# Editing a helical minibinder against S23 ribosomal protein

The target was an S23 ribosomal protein from the Terrabacteria group, or possibly one domain of it. Its site was a helical surface with a mix of hydrophobic, polar and charged side chains, faced by two helices of an 89-residue minibinder. All structures and binding effects here, however plausible, were computed rather than measured.

Target sequence: MNNKFLLANEIKNFILSLDSILINYPKKDIIIKKRIINTSFELLELVYLANNKIDNKENIKYECLSKISMIDFYFEYSYKKNYISLKNLNTYIFNLTKINKMLHGWINNEL

Starting binder: MTKEERLEKLAEELEEKQEEYEEIDERVEELFEEFEELLEEEDDDDDDDDDDDEEIEELKKKVNEELRKFDRVFVTIEQIRDAIEAVLQ

Co-folded model of the target and the binder:
């Protein structure tokens, strides 16, 4: 199965959903909203770079895992501050956990 | 131990770890099924119950724990493959 294409598509769908999730941020924390968006695009960029180069795969996986961890923190922070709803938090948790599973499968490359 | 005996033992260890890897994958799929059921229940009701948030956070933690096991088993498999290659050298 083409795990790289599935992973990239899932990340794209996650990014496209962000507009509806990230609508209620005050000016003092707008940087957190911007970091979620930027880090998500960086994650997609890393997956695109890896699609063309097998020998960079190990380095890229650590960067991707780091990006996912930071996005996870930003969403937890946002929920604790009441910037996002419980429903949006739970949908995000599911989608990002699914991306994380796909990343692990892609990193481990068919045993 | 002869080369042939060493290789046979390593092949058995590899097969056992590959089975463990598959077992972890099955557990992760089961956790995702539970995850999806919880999300569907929330969508159908005017229910703002905070207890569901705790269940979903616990499922996230369980999936992440299994993914860490997944990665450790993968490293072991690669070590066994390296050992096989060393014997064949």
């Amino acid at each position: 199965m083409n795990n790289k294409f599935l992973l990239a598509n899932e990340i794209k769908n996650f990014i496209l959903s962000l507009d509806s999730i990230l609508i209620n941020y005050p000016k003092k924390d707008i940087i957190i909203k911007k970091r979620i968006i930027n880090t998500s695009f960086e994650l997609l960029e890393l997956v695109y770079l890896a699609n063309n180069k097998i020998d960079n795969k190990e380095n890229i996986k650590y960067e991707c895992l780091s990006k996912i961890s930071m996005i996870d923190f930003y969403f937890e922070y946002s929920y604790k501050k009441n910037y996002i709803s419980l429903k949006n938090l739970n949908t995000y948790i599911f989608n990002l956990t699914k991306i994380n599973k796909m990343l692990h499968g892609w990193i481990n490359n068919e045993l | 131990m002869t080369k042939e005996e060493r290789l046979e033992k390593l092949a058995e260890e590899l097969e056992e770890k590959q089975e463990e890897y598959e077992e972890i994958d099955e557990r992760v799929e089961e956790l995702f099924e539970e995850f999806e059921e919880l999300l569907e229940e929330e969508d159908d009701d005017d229910d703002d119950d905070d207890d569901d948030d705790e269940e979903i956070e616990e499922l996230k933690k369980k999936v992440n724990e299994e993914l860490r096991k997944f990665d450790r088993v993968f490293v072991t498999i690669e070590q066994i493959r390296d050992a096989i290659e060393a014997v064949l050298q």

Each step edited the running best, initially the starting binder, and was compared with it.

## 1. F32L

The F32L variant's predicted grip on the target was tighter than before. On binder helix 1, F32 had lain against target F94, T97, K98 and K101, and leucine kept all but K101. The pose shifted: among other changes, binder F74 reached target I107, and binder K60 lost its salt bridge to target D72. The smaller side chain may have let the helices settle better. F32L was carried forward.

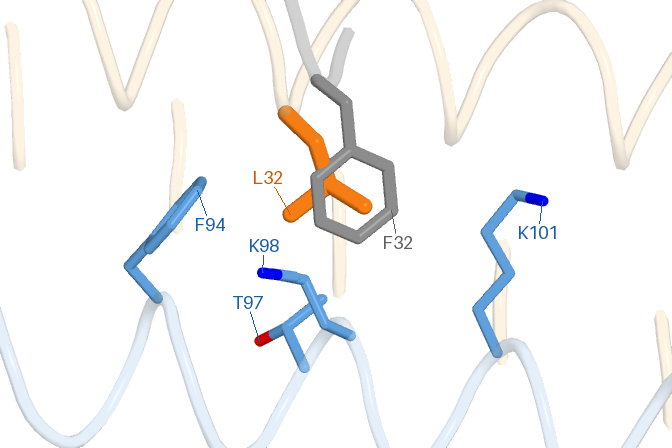
F32L beside target F94, T97, K98 and K101, with the old side chain gray, the new one orange and target residues blue. Here and below, any dashes link polar atoms that lie close in one sampled model; the discussion ignores those that don't recur across predictions.

## 2. Y21N, V28W and K60Q

Together, Y21N, V28W and K60Q rendered the binder far less potent in predicted binding. Binder Y21 and V28, on helix 1, had touched target N108 and K101 respectively, while K60, on helix 2, had met target I93. The variant could not be placed reliably, and no single edit could be blamed. All three were dropped.

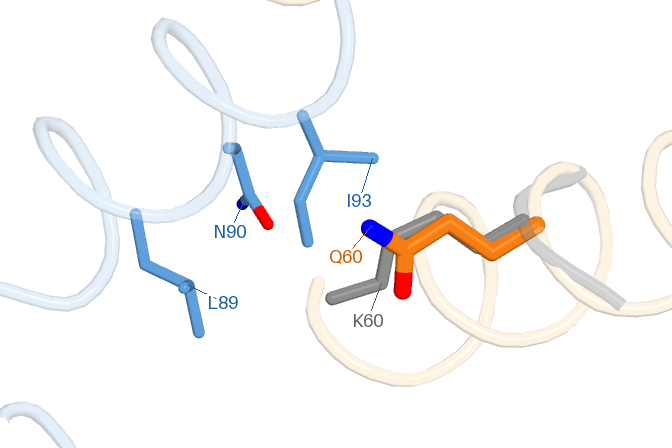
K60Q near target L89, N90 and I93, with the variant laid onto the earlier pose.

## 3. V63K

V63K on the binder sent predicted binding up against the running best. Valine, on helix 2, had rested on target T97. Lysine preserved that contact and added a salt bridge to target D72, so its reach and positive charge plausibly helped. Binder E29 and I77 also gained contacts with target K101 and L111 respectively. V63K was kept.

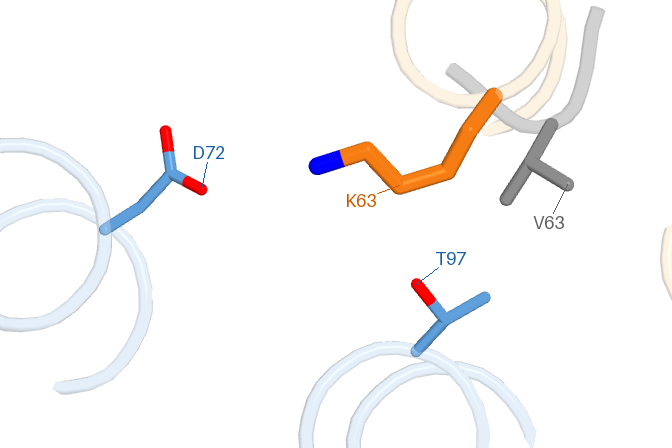
V63K with target D72 and T97.

## 4. F35L, L39E and F74Y

This step modeled F35L, L39E and F74Y, which appeared to impair binding severely. Binder F35 had contacted target I93 and F94, binder L39 target N90, T91 and F94, and binder F74 target H104, I107, N108 and L111. No dependable pose emerged. Shrinking one hydrophobic side chain, charging another and adding a hydroxyl to a third could each have disturbed packing. The set was discarded.

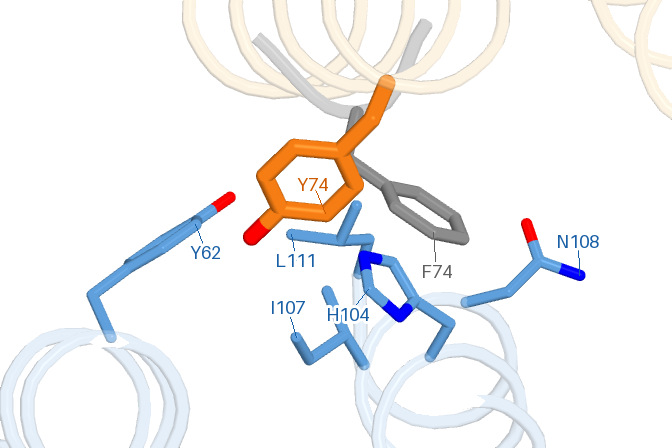
F74Y near target Y62, H104, I107, N108 and L111, with the variant laid onto the earlier pose.

## 5. F35L

With F35L alone, the binder's predicted hold on the target loosened sharply. The helix 1 ring had sat against target I93 and F94, and without it the binder's position became uncertain. Leucine, although hydrophobic, probably lacked the breadth to cover this patch. This edit sufficed for a loss like that in step 4, without clearing the other two. F35 stayed.

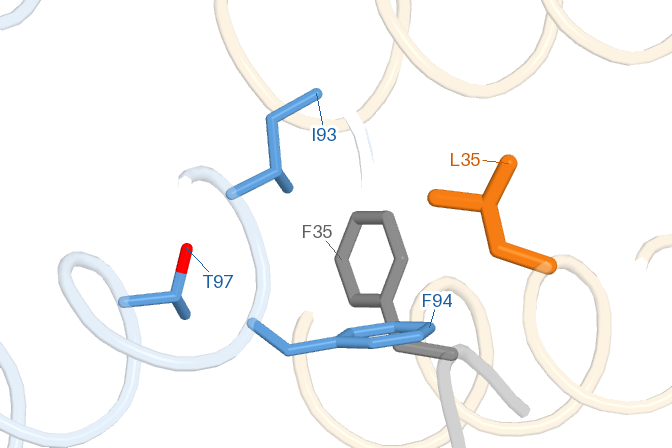
F35L beside target I93, F94 and T97.

## 6. F74K

Introducing F74K brought a steep decline in predicted binding. On binder helix 2, F74 had nestled among target H104, I107, N108 and L111; the lysine variant had no trustworthy pose. A flexible, charged chain was presumably a poor substitute for a ring on this partly nonpolar surface. F74 was retained.

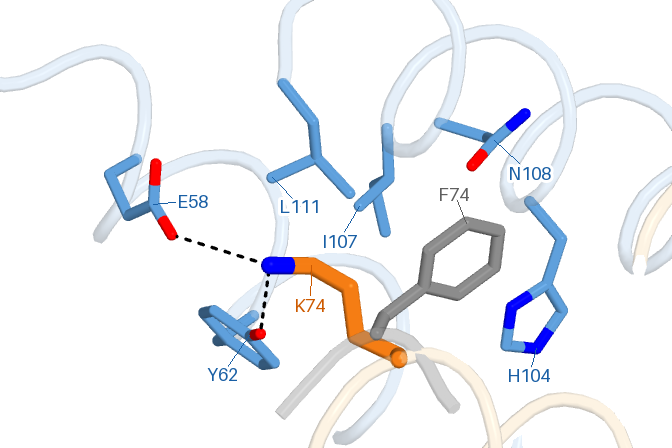
F74K with target E58, Y62, H104, I107, N108 and L111.

## 7. L39F

The L39F variant's modeled grip was looser than before. Leucine, on binder helix 1, had fitted against target N90, T91 and F94, whereas phenylalanine only grazed T91. Binder E36 also lost contact with target F94. The larger, stiffer ring apparently could not use the space that leucine had filled, and the edit was left behind.

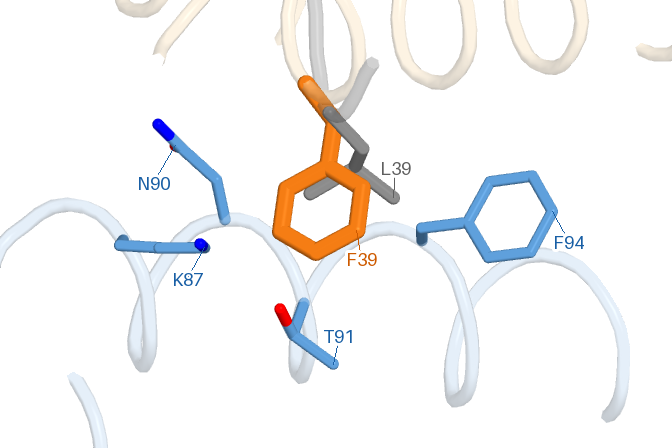
L39F near target K87, N90, T91 and F94.

## 8. F70L

F70L rendered the binder less potent at binding the target, as predicted from the model. Both side chains at this helix 2 position touched target H104. Nearby, binder F74 lost target H104 and binder I77 lost target L111, although binder Y21 and R81 gained hydrogen bonds to the target backbone. The ring may have supported neighboring packing, but these mixed changes gave no clear explanation. F70 stayed.

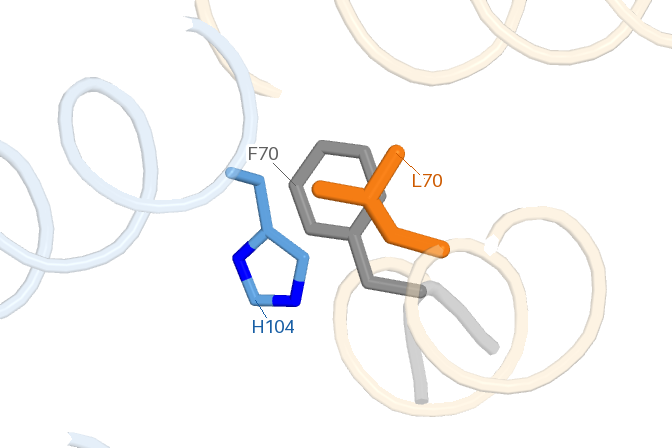
F70L beside target H104.

## 9. E78N

E78N on the binder took computed binding down against the running best. Glutamate, on helix 2, had sat near the like charge of target E58. Asparagine removed that pairing and hydrogen-bonded to target Y62, which looked favorable and did not explain the result. The cost may have lain elsewhere, since binder F74 lost target N108 and binder I77 lost target L111. E78 was retained.

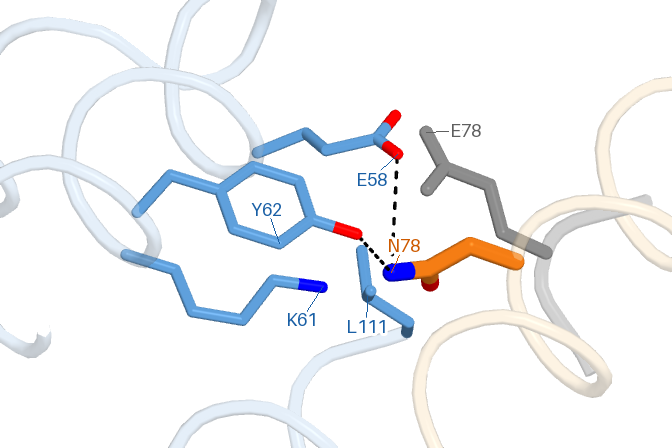
E78N with target E58, K61, Y62 and L111.

## 10. L67F

The edit modeled here was L67F, and it appeared to enhance binding. Leucine, on binder helix 2, had touched only target N100, while phenylalanine spread across target T97, N100, K101 and H104. The broader ring probably filled spare room along the target helix, where even polar side chains offer carbon surfaces to lean on. L67F was carried forward.

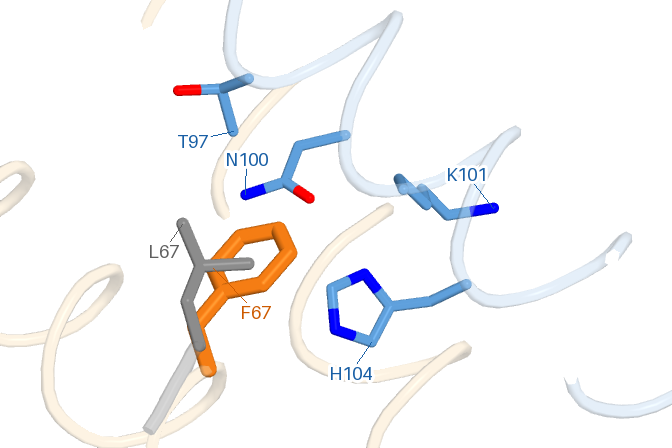
L67F among target T97, N100, K101 and H104.

## 11. D71E

With D71E, the binder's predicted hold was essentially unchanged. Aspartate and glutamate at this helix 2 position each just brushed target H104. Lengthening the side chain while keeping its charge seemed to offer nothing new, and the running best kept D71.

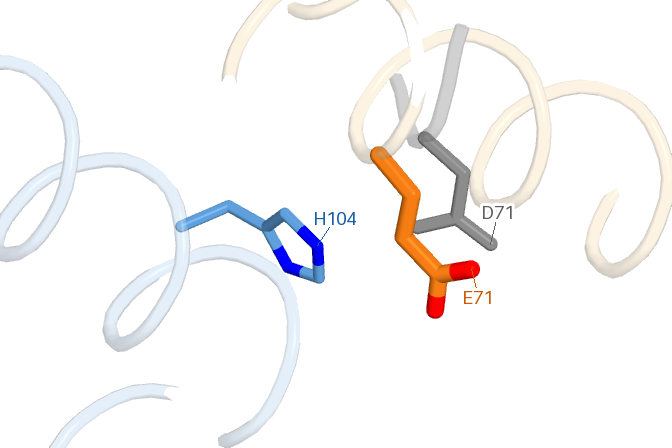
D71E beside target H104.

## 12. L32F

Introducing L32F produced a large decline in predicted binding. Binder L32 had fitted against target F94, T97 and K98, and restoring the original ring left no reliable pose. This agreed with step 1 and suggested that phenylalanine was too bulky here, perhaps more so once binder F67 occupied the same stretch of target helix. L32 stayed.

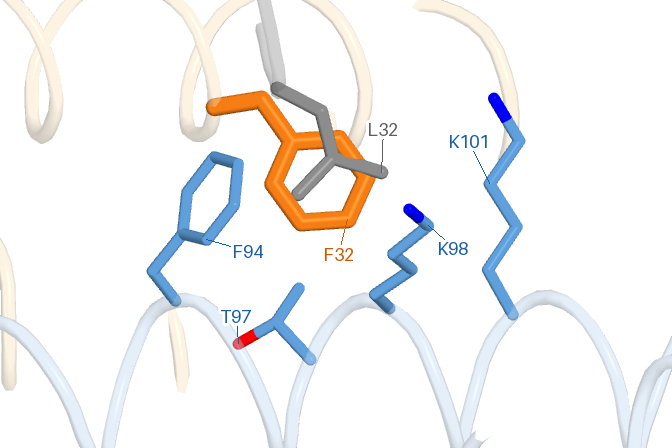
L32F with target F94, T97, K98 and K101.

## 13. V28I, K60R and K63V

The variant carrying V28I, K60R and K63V had a tighter predicted grip than the running best. Binder I28 kept valine's contact with target K101. Binder K60 had touched only target I93, whereas arginine also lay along target L89 and N90 and hydrogen-bonded to N90. Binder K63 no longer showed its salt bridge by this point, and valine preserved its contact with target T97.

Elsewhere, binder Y21 gained hydrogen bonds to target H104 and N108, while binder F67 lost target T97 and K101. The gain could not be assigned to any one edit, and all three were kept.

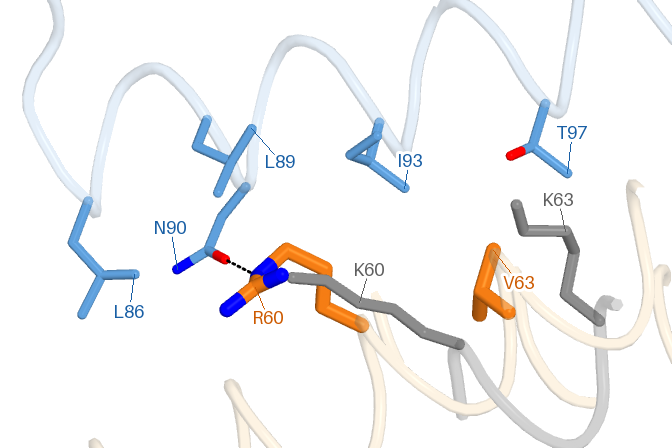
K60R and K63V near target L86, L89, N90, I93 and T97.

## 14. L39M

L39M rendered the binder neither more nor less potent in predicted binding. Binder L39 by now touched only target F94. Methionine kept that contact and added target N90, but binder I56 lost its own contact with N90, possibly an even trade. The flexible chain seemed to fit where the ring in step 7 had not. L39 remained.

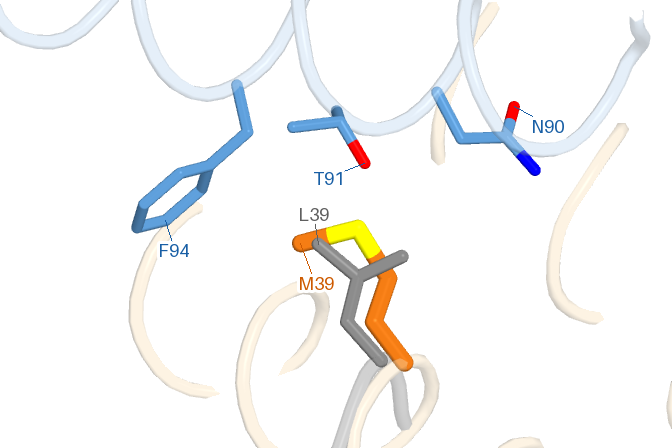
L39M beside target N90, T91 and F94.

## 15. R60V

R60V on the binder moved predicted binding down against the running best. Valine still touched target L89, N90 and I93 but could not supply arginine's hydrogen bond to N90. Binder L39 also lost target F94, and binder I56 lost target N90. These losses apparently outweighed new contacts with target L86 and Y79. R60 was retained.

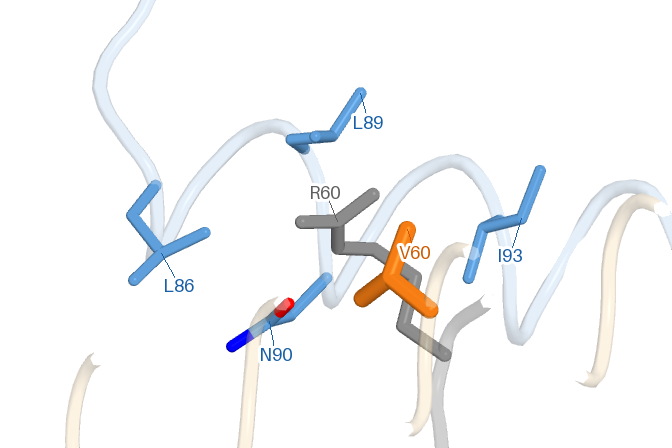
R60V with target L86, L89, N90 and I93.

## 16. E36Y

In this case E36Y was modeled, and it appeared to impair binding greatly. Glutamate, on binder helix 1, had leaned on target F94. The variant adopted a different pose, with tyrosine against target I15, I37 and F41. The bulky ring may have fitted poorly at the original site or favored a competing hydrophobic patch. The edit was dropped.

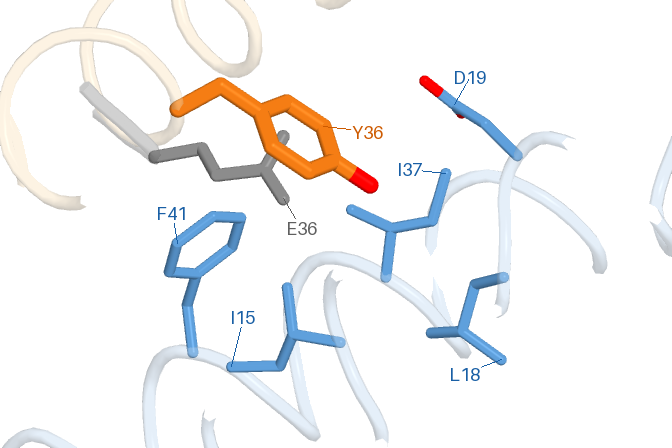
E36Y near target I15, L18, D19, I37 and F41, with the old binder laid onto the new pose.

## The best design

The overall best came from step 13 and was predicted to bind far better than the start, with a confidently modeled interface. Its net edits were V28I, F32L, K60R and L67F, position 63 having returned to valine.

Final binder: MTKEERLEKLAEELEEKQEEYEEIDERIEELLEEFEELLEEEDDDDDDDDDDDEEIEELRKKVNEEFRKFDRVFVTIEQIRDAIEAVLQ

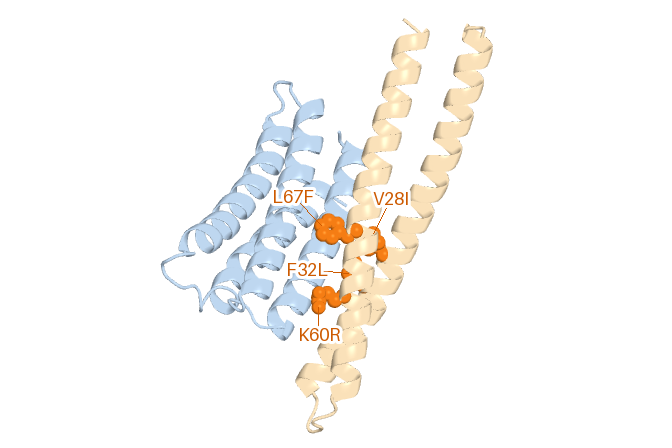
The final complex, with the target pale blue, the binder pale orange and side chains that differ from the start as orange spheres.

## What the target wanted

On binder helix 1, the predictions favored hydrophobic side chains of particular sizes around target F94: leucine at 32, phenylalanine at 35, and leucine or methionine at 39. On helix 2, they favored phenylalanine at 67, 70 and 74. In the final model, binder F67 lay against target I68, D72, L96 and N100, binder F70 against target H104, and binder F74 against target L65, H104 and I107.

Polar contacts surrounded this core. Arginine was preferred to valine at binder position 60, where it both packed and hydrogen-bonded to target N90. The final model also had salt bridges from binder D25, D43 and E78 to target K101, K87 and K61 respectively, and from binder R68 to target D72 and E76, though of these only E78 was tested.

The predictions argued against aromatic rings at binder positions 32, 36 and 39, leucine at 35 or 70, lysine at 74 and asparagine at 78. They favored matching size to each position: exchanging phenylalanine for leucine helped at 32, while the opposite exchange helped at 67.